# Side-chain replacements in a nanobody against a YdhG-like protein

The target was a bacterial YdhG-like domain-containing protein.

Target sequence: MEVARPGDRAVSWGWGPKKMSEAYAYALTYKDHVNLGFYRGADLPDPHGRLKGTGKSMRHLSIRHPDEVSDPAVRDLIVAAREERRKTLGLPG

Starting nanobody, numbered sequentially along the chain: QVQLVESGGGLVQPGGSLRLSCVASGFTSSPNLMNWFRQAPGKEREFVAGVFSSGGTTYYADSVKGRFTVSRDDAKNTVYLQMNSLKPEDTGVYYCKRFDFYSGESLWGQGTQVTVSS

Structure prediction before any mutation:
């Protein structure tokens, strides 16, 4: 489920419309990059050290060249984020 | 079934223009990144341009900035590449690629040939 957030600052997606409980990822668009963020990023395995951020739960990575999404580490983080929320919400796989 | 189909390639003289299209079918609505790549004979496939589904943010390889414009029409599930001021070095097979932020999966189109020659 894709949800635009007020102020046109982010688009988020997840298992439902609620940002901190049901969404697992978001995108913030900048002039020369996109930050791909994870609301529960602190809970994700990050074996390649791609995630940035020091807050309680939210982490992100910066995509400065669109081909960077071809890196398996990016797909693995998206899959892990999706699964973390699915399991926490008790949803079938 | 899901698929990406490129069209609009062809033979054009240097300085000419072409408009490529990539029609996406069978996909559910989701945040995605639509990229154009090209591959010249004997070379690796290289990024050309991309457009993000939300906000419409666009990206360009340095070699095409100012000459190529990527755009999308989500109502038609289509991404375009307007190629102006074409050069012989732009010759190659142009591929559309869709990255789905929901699944983390990518899909490639079959490619369309662009040949810039006098």
């Amino acid at each position: 489920m894709e949800v635009a957030r007020p102020g046109d600052r982010a688009v988020s997606w997840g298992w439902g419309p609620k940002k901190m409980s049901e969404a697992y990822a978001y995108a913030l668009t900048y002039k020369d990059h996109v930050n791909l963020g994870f609301y529960r990023g602190a809970d994700l395995p990050d074996p390649h050290g791609r995630l940035k951020g020091t807050g309680k739960s939210m982490r992100h990575l910066s995509i400065r060249h669109p081909d960077e999404v071809s890196d398996p580490a990016v797909r693995d983080l998206i899959v892990a984020a999706r699964e973390e929320r699915r399991k926490t919400l008790g949803l079938p796989g | 079934q899901v698929q990406l189909v490129e069209s609009g390639g062809g033979l054009v003289q240097p300085g000419g223009s072409l408009r490529l299209s990539c029609v996406a079918s069978g996909f559910t609505s989701s945040p995605n990144l639509m990229n154009w790549f090209r591959q010249a004979p004997g070379k690796e496939r290289e990024f050309v341009a991309g457009v993000f589904s939300s906000g419409g943010t666009t990206y360009y390889a340095d070699s095409v900035k100012g000459r190529f414009t990527v755009s999308r029409d989500d109502a038609k599930n289509t991404v375009y590449l307007q190629m102006n001021s074409l050069k012989p070095e732009d010759t190659g097979v142009y591929y559309c690629k869709r990255f789905d932020f929901y699944s983390g999966e990518s899909l490639w189109g079959q490619g369309t040939q662009v040949t810039v020659s006098s």

All structures and binding effects described here were predicted by computation rather than measured in a laboratory.

## F99L

Relative to the starting design, which served as the first template, F99L was predicted to strongly disfavor complex formation. Phe99, in the nanobody's CDR3, had rested against Val69 and Ile78 in the target's helices. With leucine there, no reliable binding arrangement emerged. Leucine is also hydrophobic, but it may have been too small to span both residues.

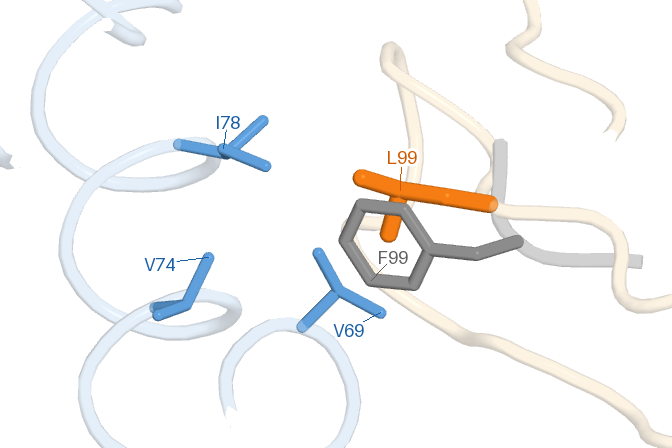
F99L beside target Val69, Val74 and Ile78, with the old side chain in gray, the new one in orange and target residues in blue. Only one of the repeated predictions is pictured each time, with dashes for its possible hydrogen bonds; the text goes by what most predictions agree on, which may be fewer bonds.

## G104D

The G104D variant looked like a much worse binder than the template in the predictions. Gly104 of CDR3 had only grazed target Arg75 and Ile78, and the variant could not be placed with confidence. Although aspartate can pair with arginine, this spot may have lacked room for a side chain or required glycine's backbone flexibility.

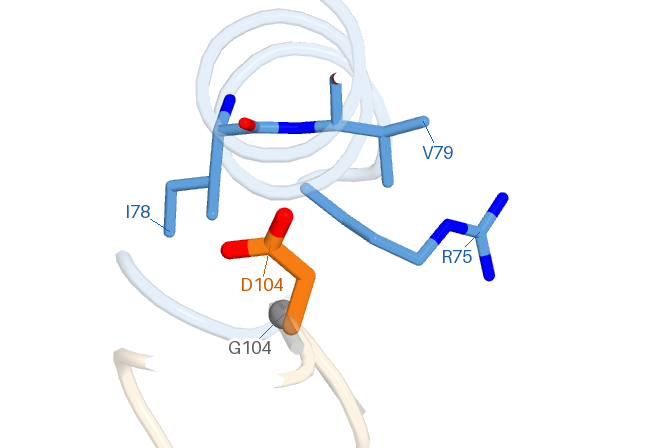
G104D, overlaid on the template's pose, near target Arg75, Ile78 and Val79.

## T57G/Y59E

Swapped into the template, T57G/Y59E boosted predicted binding. In CDR2, Thr57 had lain against target Thr29, whereas Gly57 formed a backbone-to-backbone hydrogen bond with Lys31 in a target loop. Glu59 preserved the packing of Tyr59 against target Pro66.

Elsewhere, nanobody Asn35 gained packing and a hydrogen bond to the backbone of Pro66, and framework Phe47 reached target Asp67, while Tyr102 lost its packing on target Tyr24. Glycine may have let CDR2 approach more closely, but the two replacements were not tested separately. This variant became the template.

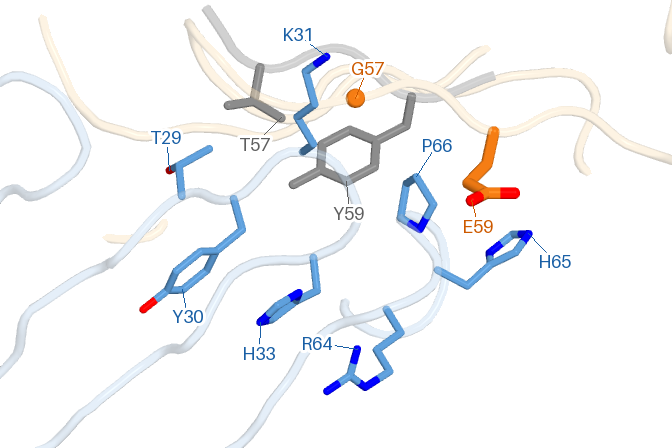
T57G/Y59E with target Thr29, Lys31, His65 and Pro66.

## F101I/Y102W

The predicted affinity of F101I/Y102W sank far below the template's. In CDR3, Phe101 had covered Trp13, Val34, Leu36 and Ile63 on the target's strands, and Tyr102 had also leaned on Trp13. The variant yielded no credible complex. Shrinking one ring to a branched chain while enlarging its neighbor may have spoiled the fit, though neither replacement could be blamed individually.

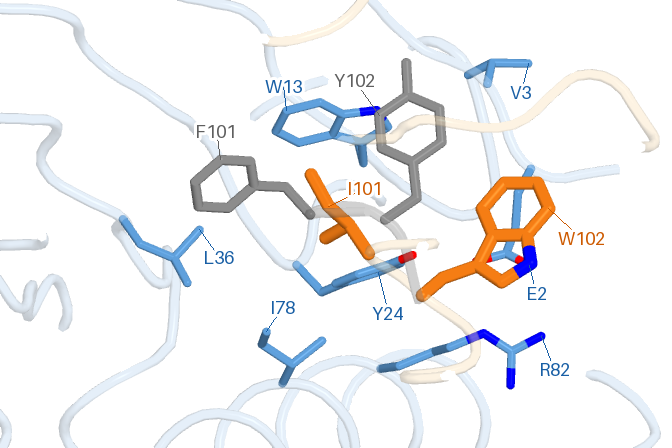
F101I/Y102W among target Trp13, Tyr24, Leu36 and Ile78.

## G104L

Relative to the template, G104L seemed to disfavor complex formation in the model. Where glycine had scarcely made contact, Leu104 packed against target Ile78 and hydrogen-bonded through its backbone to Arg75.

However, the nanobody shifted. It gained contacts, including a salt bridge from its Lys97 to target Asp67, but lost those of Pro31 with target Val11 and Phe47 with Asp67, along with the Asn35 hydrogen bond. Together with G104D, this suggested that a side chain at 104 interfered with the preferred seating. Gly104 was retained.

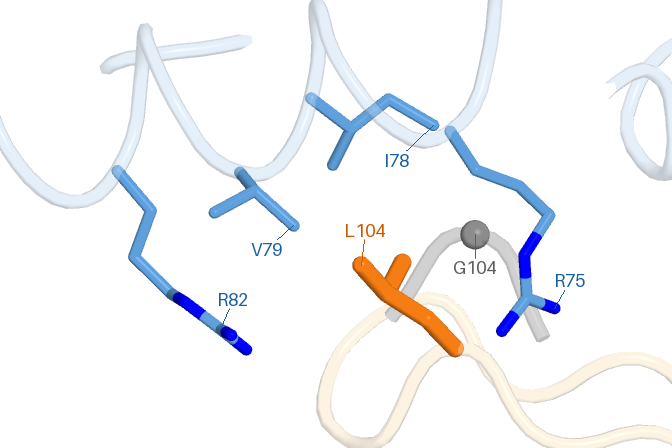
G104L beside target Arg75, Ile78, Val79 and Arg82.

## G50R/F99L

The G50R/F99L variant was predicted to be a far poorer binder than the template, and its position on the target was uncertain. Gly50 of CDR2 had just brushed target Pro66, where a long, charged arginine might have been crowded. Because F99L had already been damaging alone, removing the ring between target Val69 and Ile78 could have accounted for the whole result.

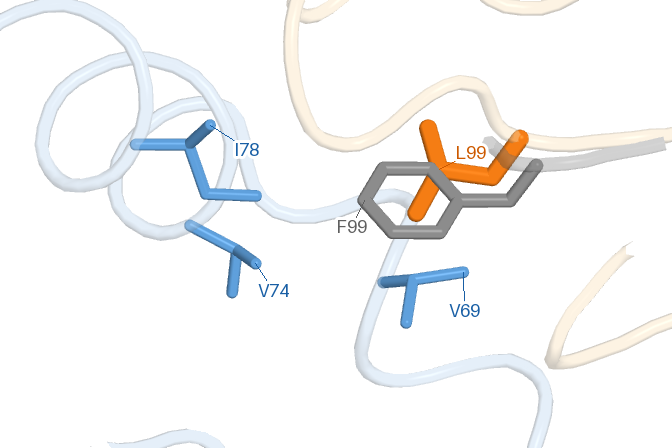
The F99L replacement of G50R/F99L, overlaid on the template's pose, near target Val69, Val74 and Ile78.

## Y102L

Introduced into the template, Y102L impaired predicted binding. Leucine still touched target Trp13, as tyrosine had, but nanobody Asn35 lost its packing on target Pro66, and Phe52 lost target His33. The broad aromatic ring may have steadied the wider interface better than leucine could, although the local contacts did not explain these distant losses.

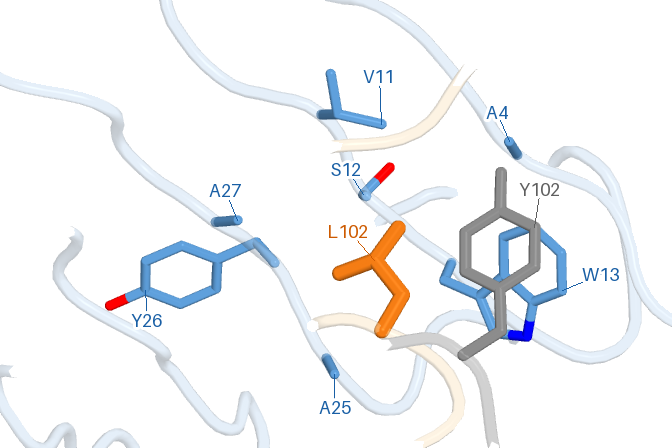
Y102L near target Val11, Trp13 and Ala27.

## F52G

The computed affinity of F52G fell far below the template's. Phe52 of CDR2 had nestled among target His33, Val34, Ile63 and Pro66, where strands, loops and a helix met. Glycine removed the entire side chain, probably leaving this largely nonpolar site unfilled, and no dependable complex was obtained.

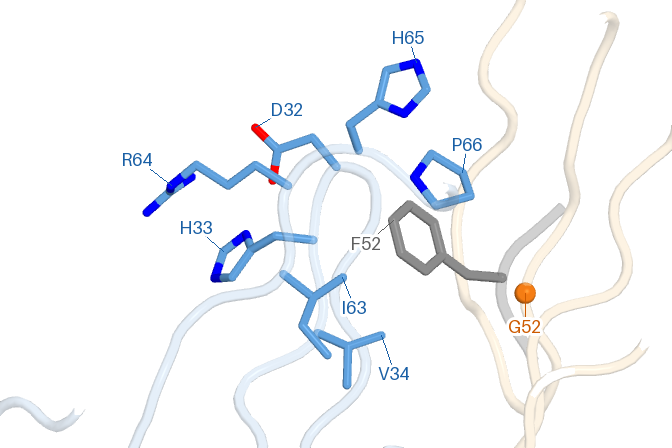
F52G, overlaid on the template's pose, near target His33, Val34, Ile63 and Pro66.

## F52L

Compared with the template, F52L was also predicted to strongly disfavor complex formation, again without a well-defined pose. Leucine kept a hydrophobic group at the position that had contacted target His33, Val34, Ile63 and Pro66. Hydrophobicity alone therefore appeared insufficient, and the site probably needed the reach and flat face of the ring.

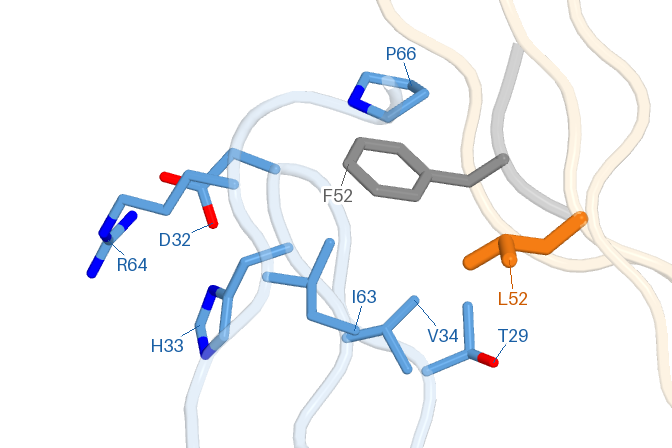
F52L among target His33, Val34, Ile63 and Pro66.

## L33R/F52W

In the predictions, L33R/F52W looked like a much weaker binder than the template. Leu33 of CDR1 and Phe52 had both packed against target Pro66, and the variant found no convincing placement. Arginine brought charge to a nonpolar contact, and tryptophan may have overfilled the site that held phenylalanine. Either could have caused the loss.

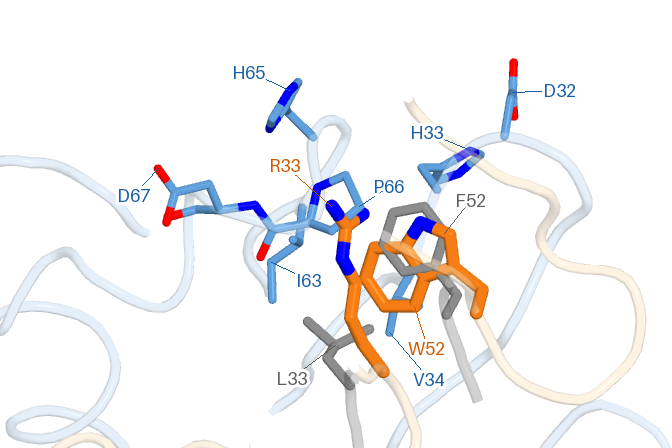
L33R/F52W, overlaid on the template's pose, near target His33, Val34, Ile63 and Pro66.

## P31V

Swapped into the template, P31V greatly boosted predicted binding. Valine kept this CDR1 position's packing against Val11 and Trp13 on the target's strands. The new contacts arose next door: nanobody Ser29 hydrogen-bonded to target Glu2, and Ser30 did so through both backbone and side chain. Phe47 lost contact with target His65.

Proline constrains the backbone, so valine may have freed the loop to turn its serines toward Glu2 while preserving the hydrophobic contact. P31V joined T57G/Y59E in the template.

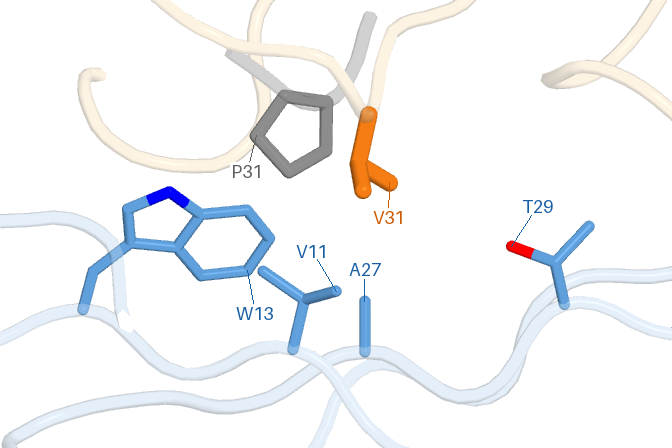
P31V beside target Val11, Trp13, Ala27 and Thr29.

## G55L/F99R

The predicted affinity of G55L/F99R dropped far below that of the new template, with no trustworthy pose. Gly55 of CDR2 had made only glancing contact with target Lys31, and leucine may have strained the loop. Arg99 put a charge where phenylalanine had met the nonpolar target Val69 and Ile78. That mismatch was a plausible cause, but it was not isolated.

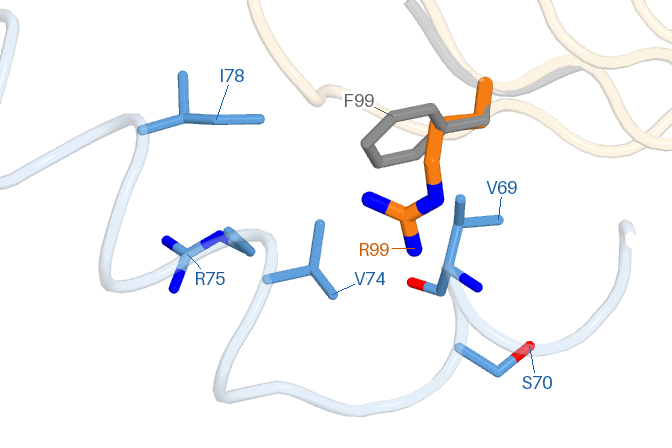
The F99R replacement of G55L/F99R, overlaid on the template's pose, near target Val69, Val74 and Ile78.

## S30G/L33F

Relative to the template, S30G/L33F seemed to strongly disfavor the modelled complex. Gly30 kept the backbone hydrogen bond to target Glu2 but lost the one made by serine's hydroxyl. Phe33 retained leucine's contacts with target Pro66 and Val69 and added Val34 and Ile63.

Nanobody Tyr102 gained a backbone hydrogen bond to target Arg82, while Phe47 lost Asp67. Broader packing thus did not guarantee a better design. The missing hydroxyl, crowding by the new ring, or both may have been responsible.

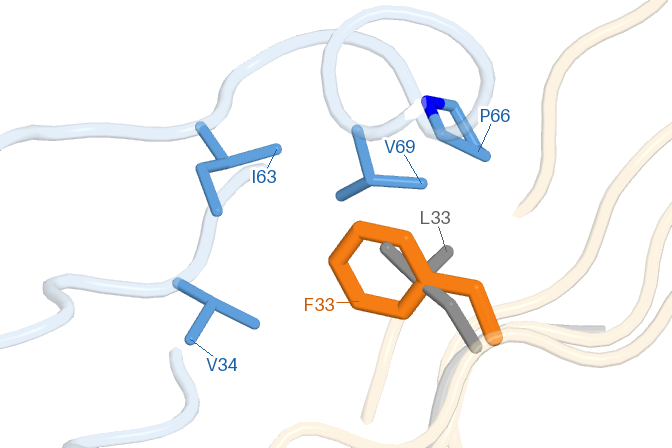
The L33F replacement of S30G/L33F among target Val34, Ile63, Pro66 and Val69.

## S29L/F99P

The S29L/F99P variant was computed to be a much worse binder than the template and could not be positioned reliably. Leucine could not reproduce the hydrogen bond from the Ser29 hydroxyl to target Glu2. Proline removed the ring that had met target Val69 and Ile78 and may also have distorted CDR3. Their separate costs remained unknown.

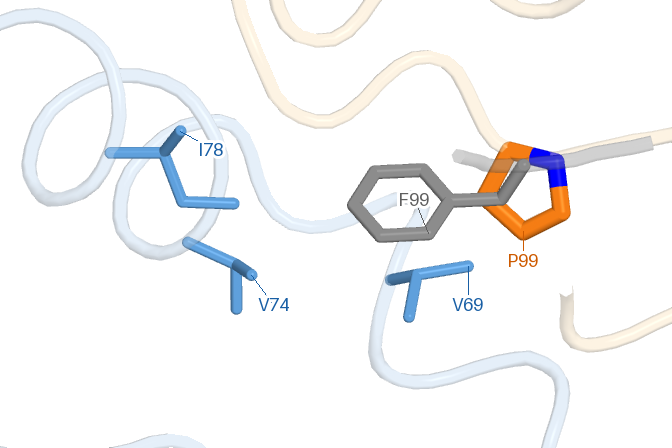
The F99P replacement of S29L/F99P, overlaid on the template's pose, near target Val69, Val74 and Ile78.

## N35R/Y102L

Placed in the template, N35R/Y102L severely impaired predicted binding. In CDR1, Arg35 still packed against target Pro66, but it exchanged asparagine's hydrogen bond to that residue's backbone for one to Ser70. Leu102 stayed on target Trp13 but lacked the backbone hydrogen bond that Tyr102 made to Tyr24 in this template.

Nanobody Phe47 and Phe52 also lost target Asp67 and His33, respectively. Y102L had been unfavorable alone in an earlier template, so arginine's share of the loss was unclear.

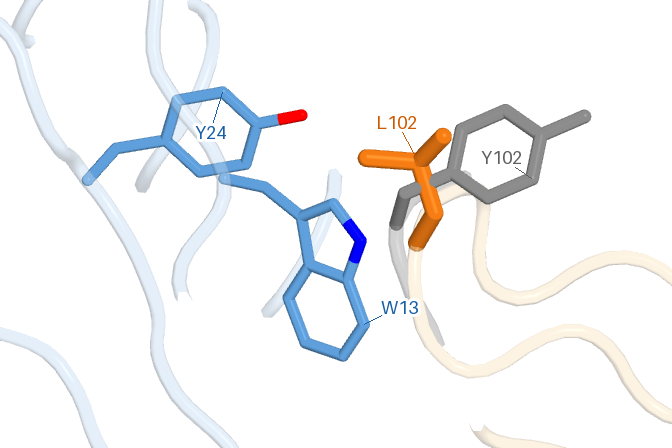
The Y102L replacement of N35R/Y102L beside target Trp13 and Tyr24.

## F101Q

The expected affinity of F101Q sank far below the template's, and no confident arrangement remained. Phe101 had packed against target Trp13, Val34, Leu36 and Ile63, whose nonpolar surfaces offered little to glutamine's polar amide. This single replacement showed the importance of position 101, probably as a hydrophobic anchor.

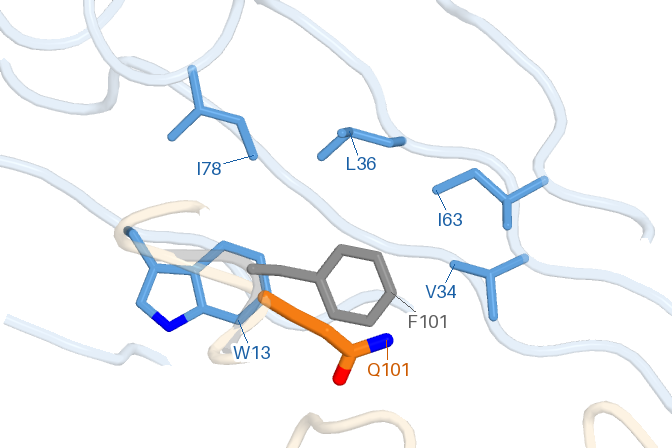
F101Q, overlaid on the template's pose, near target Trp13, Val34, Leu36 and Ile63.

## F99L in the P31V/T57G/Y59E template

Relative to this template, F99L was predicted to disfavor complex formation, though less severely than in the starting design. This time a pose survived, in which Leu99 touched target Val69 but no longer reached Ile78, supporting the idea that leucine was too small.

Nanobody Tyr102 gained packing and a hydrogen bond with target Arg82. However, Phe101 lost target Val34, and the bonds to Glu2 from Ser29 and the Ser30 backbone disappeared. Phe99 was retained.

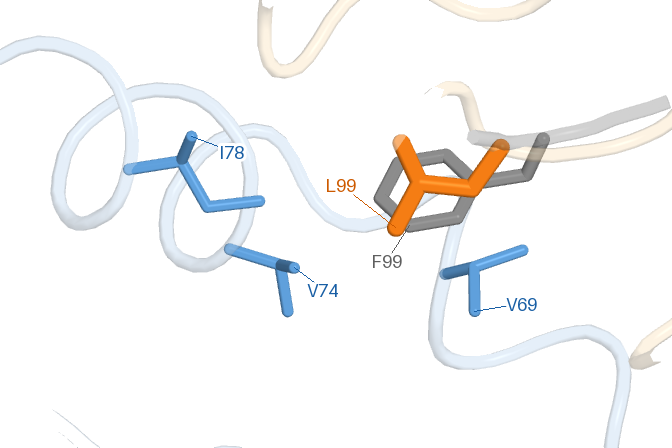
F99L beside target Val69, Val74 and Ile78.

## L33V

The L33V variant looked like a better binder than the template in the predictions. Valine preserved leucine's contacts with target Pro66 and Val69, and nanobody Phe101 gained contact with Val69. The shorter side chain may have left room for that ring to settle against the helix. The replacement was kept.

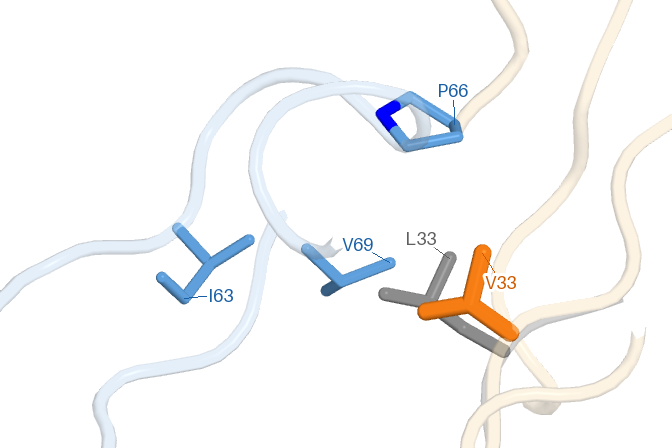
L33V beside target Ile63, Pro66 and Val69.

## P31V/L33V/T57G/Y59E

The best design combined these four replacements. It had a confidently modelled interface and was predicted to bind far better than the starting nanobody.

Final sequence: QVQLVESGGGLVQPGGSLRLSCVASGFTSSVNVMNWFRQAPGKEREFVAGVFSSGGGTEYADSVKGRFTVSRDDAKNTVYLQMNSLKPEDTGVYYCKRFDFYSGESLWGQGTQVTVSS

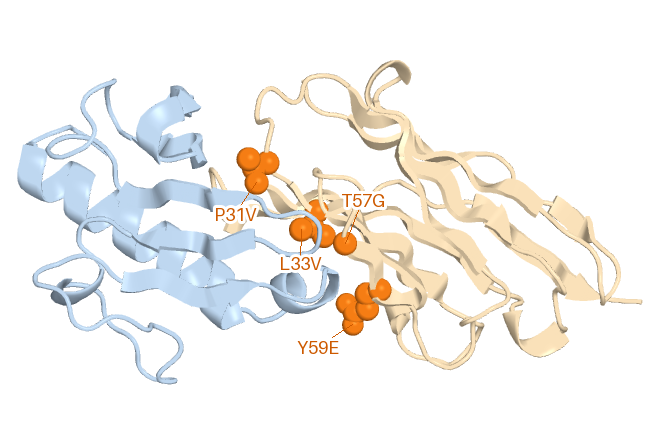
The whole final complex, with the target in pale blue, the nanobody in pale orange and the side chains that differ from the start as orange spheres.

## What the predictions favored against this target

The predictions favored an aromatic core on the nanobody. Phe52 occupied the site around target His33, Val34, Ile63 and Pro66, Phe99 spanned Val69 and Ile78, and Phe101 covered Trp13, Val34, Leu36 and Val69. Tyr102 added packing against target Trp13 and a backbone hydrogen bond to Tyr24.

Around this core, compact hydrophobic side chains were preferred: nanobody Val31 against target Val11 and Trp13, and Val33 against Pro66 and Val69. Polar contacts completed the best interface, with nanobody Ser29 and Ser30 bonding to target Glu2, Asn35 to the Pro66 backbone, and Ser54 and Gly57 to the Lys31 backbone. Glu59, favored together with Gly57, bonded to the backbone of target Asp67, a residue also contacted by framework Phe47.

The predictions argued against leucine in place of the rings at nanobody positions 52, 99 and 102, glycine at 52, glutamine at 101, proline at 31, and aspartate or leucine in place of Gly104. Arginine at 33, 35, 50 or 99 appeared only in unfavorable pairs, so the evidence against it was weaker. Overall, they favored keeping the aromatic anchors and using smaller or less constrained residues nearby, rather than adding bulk.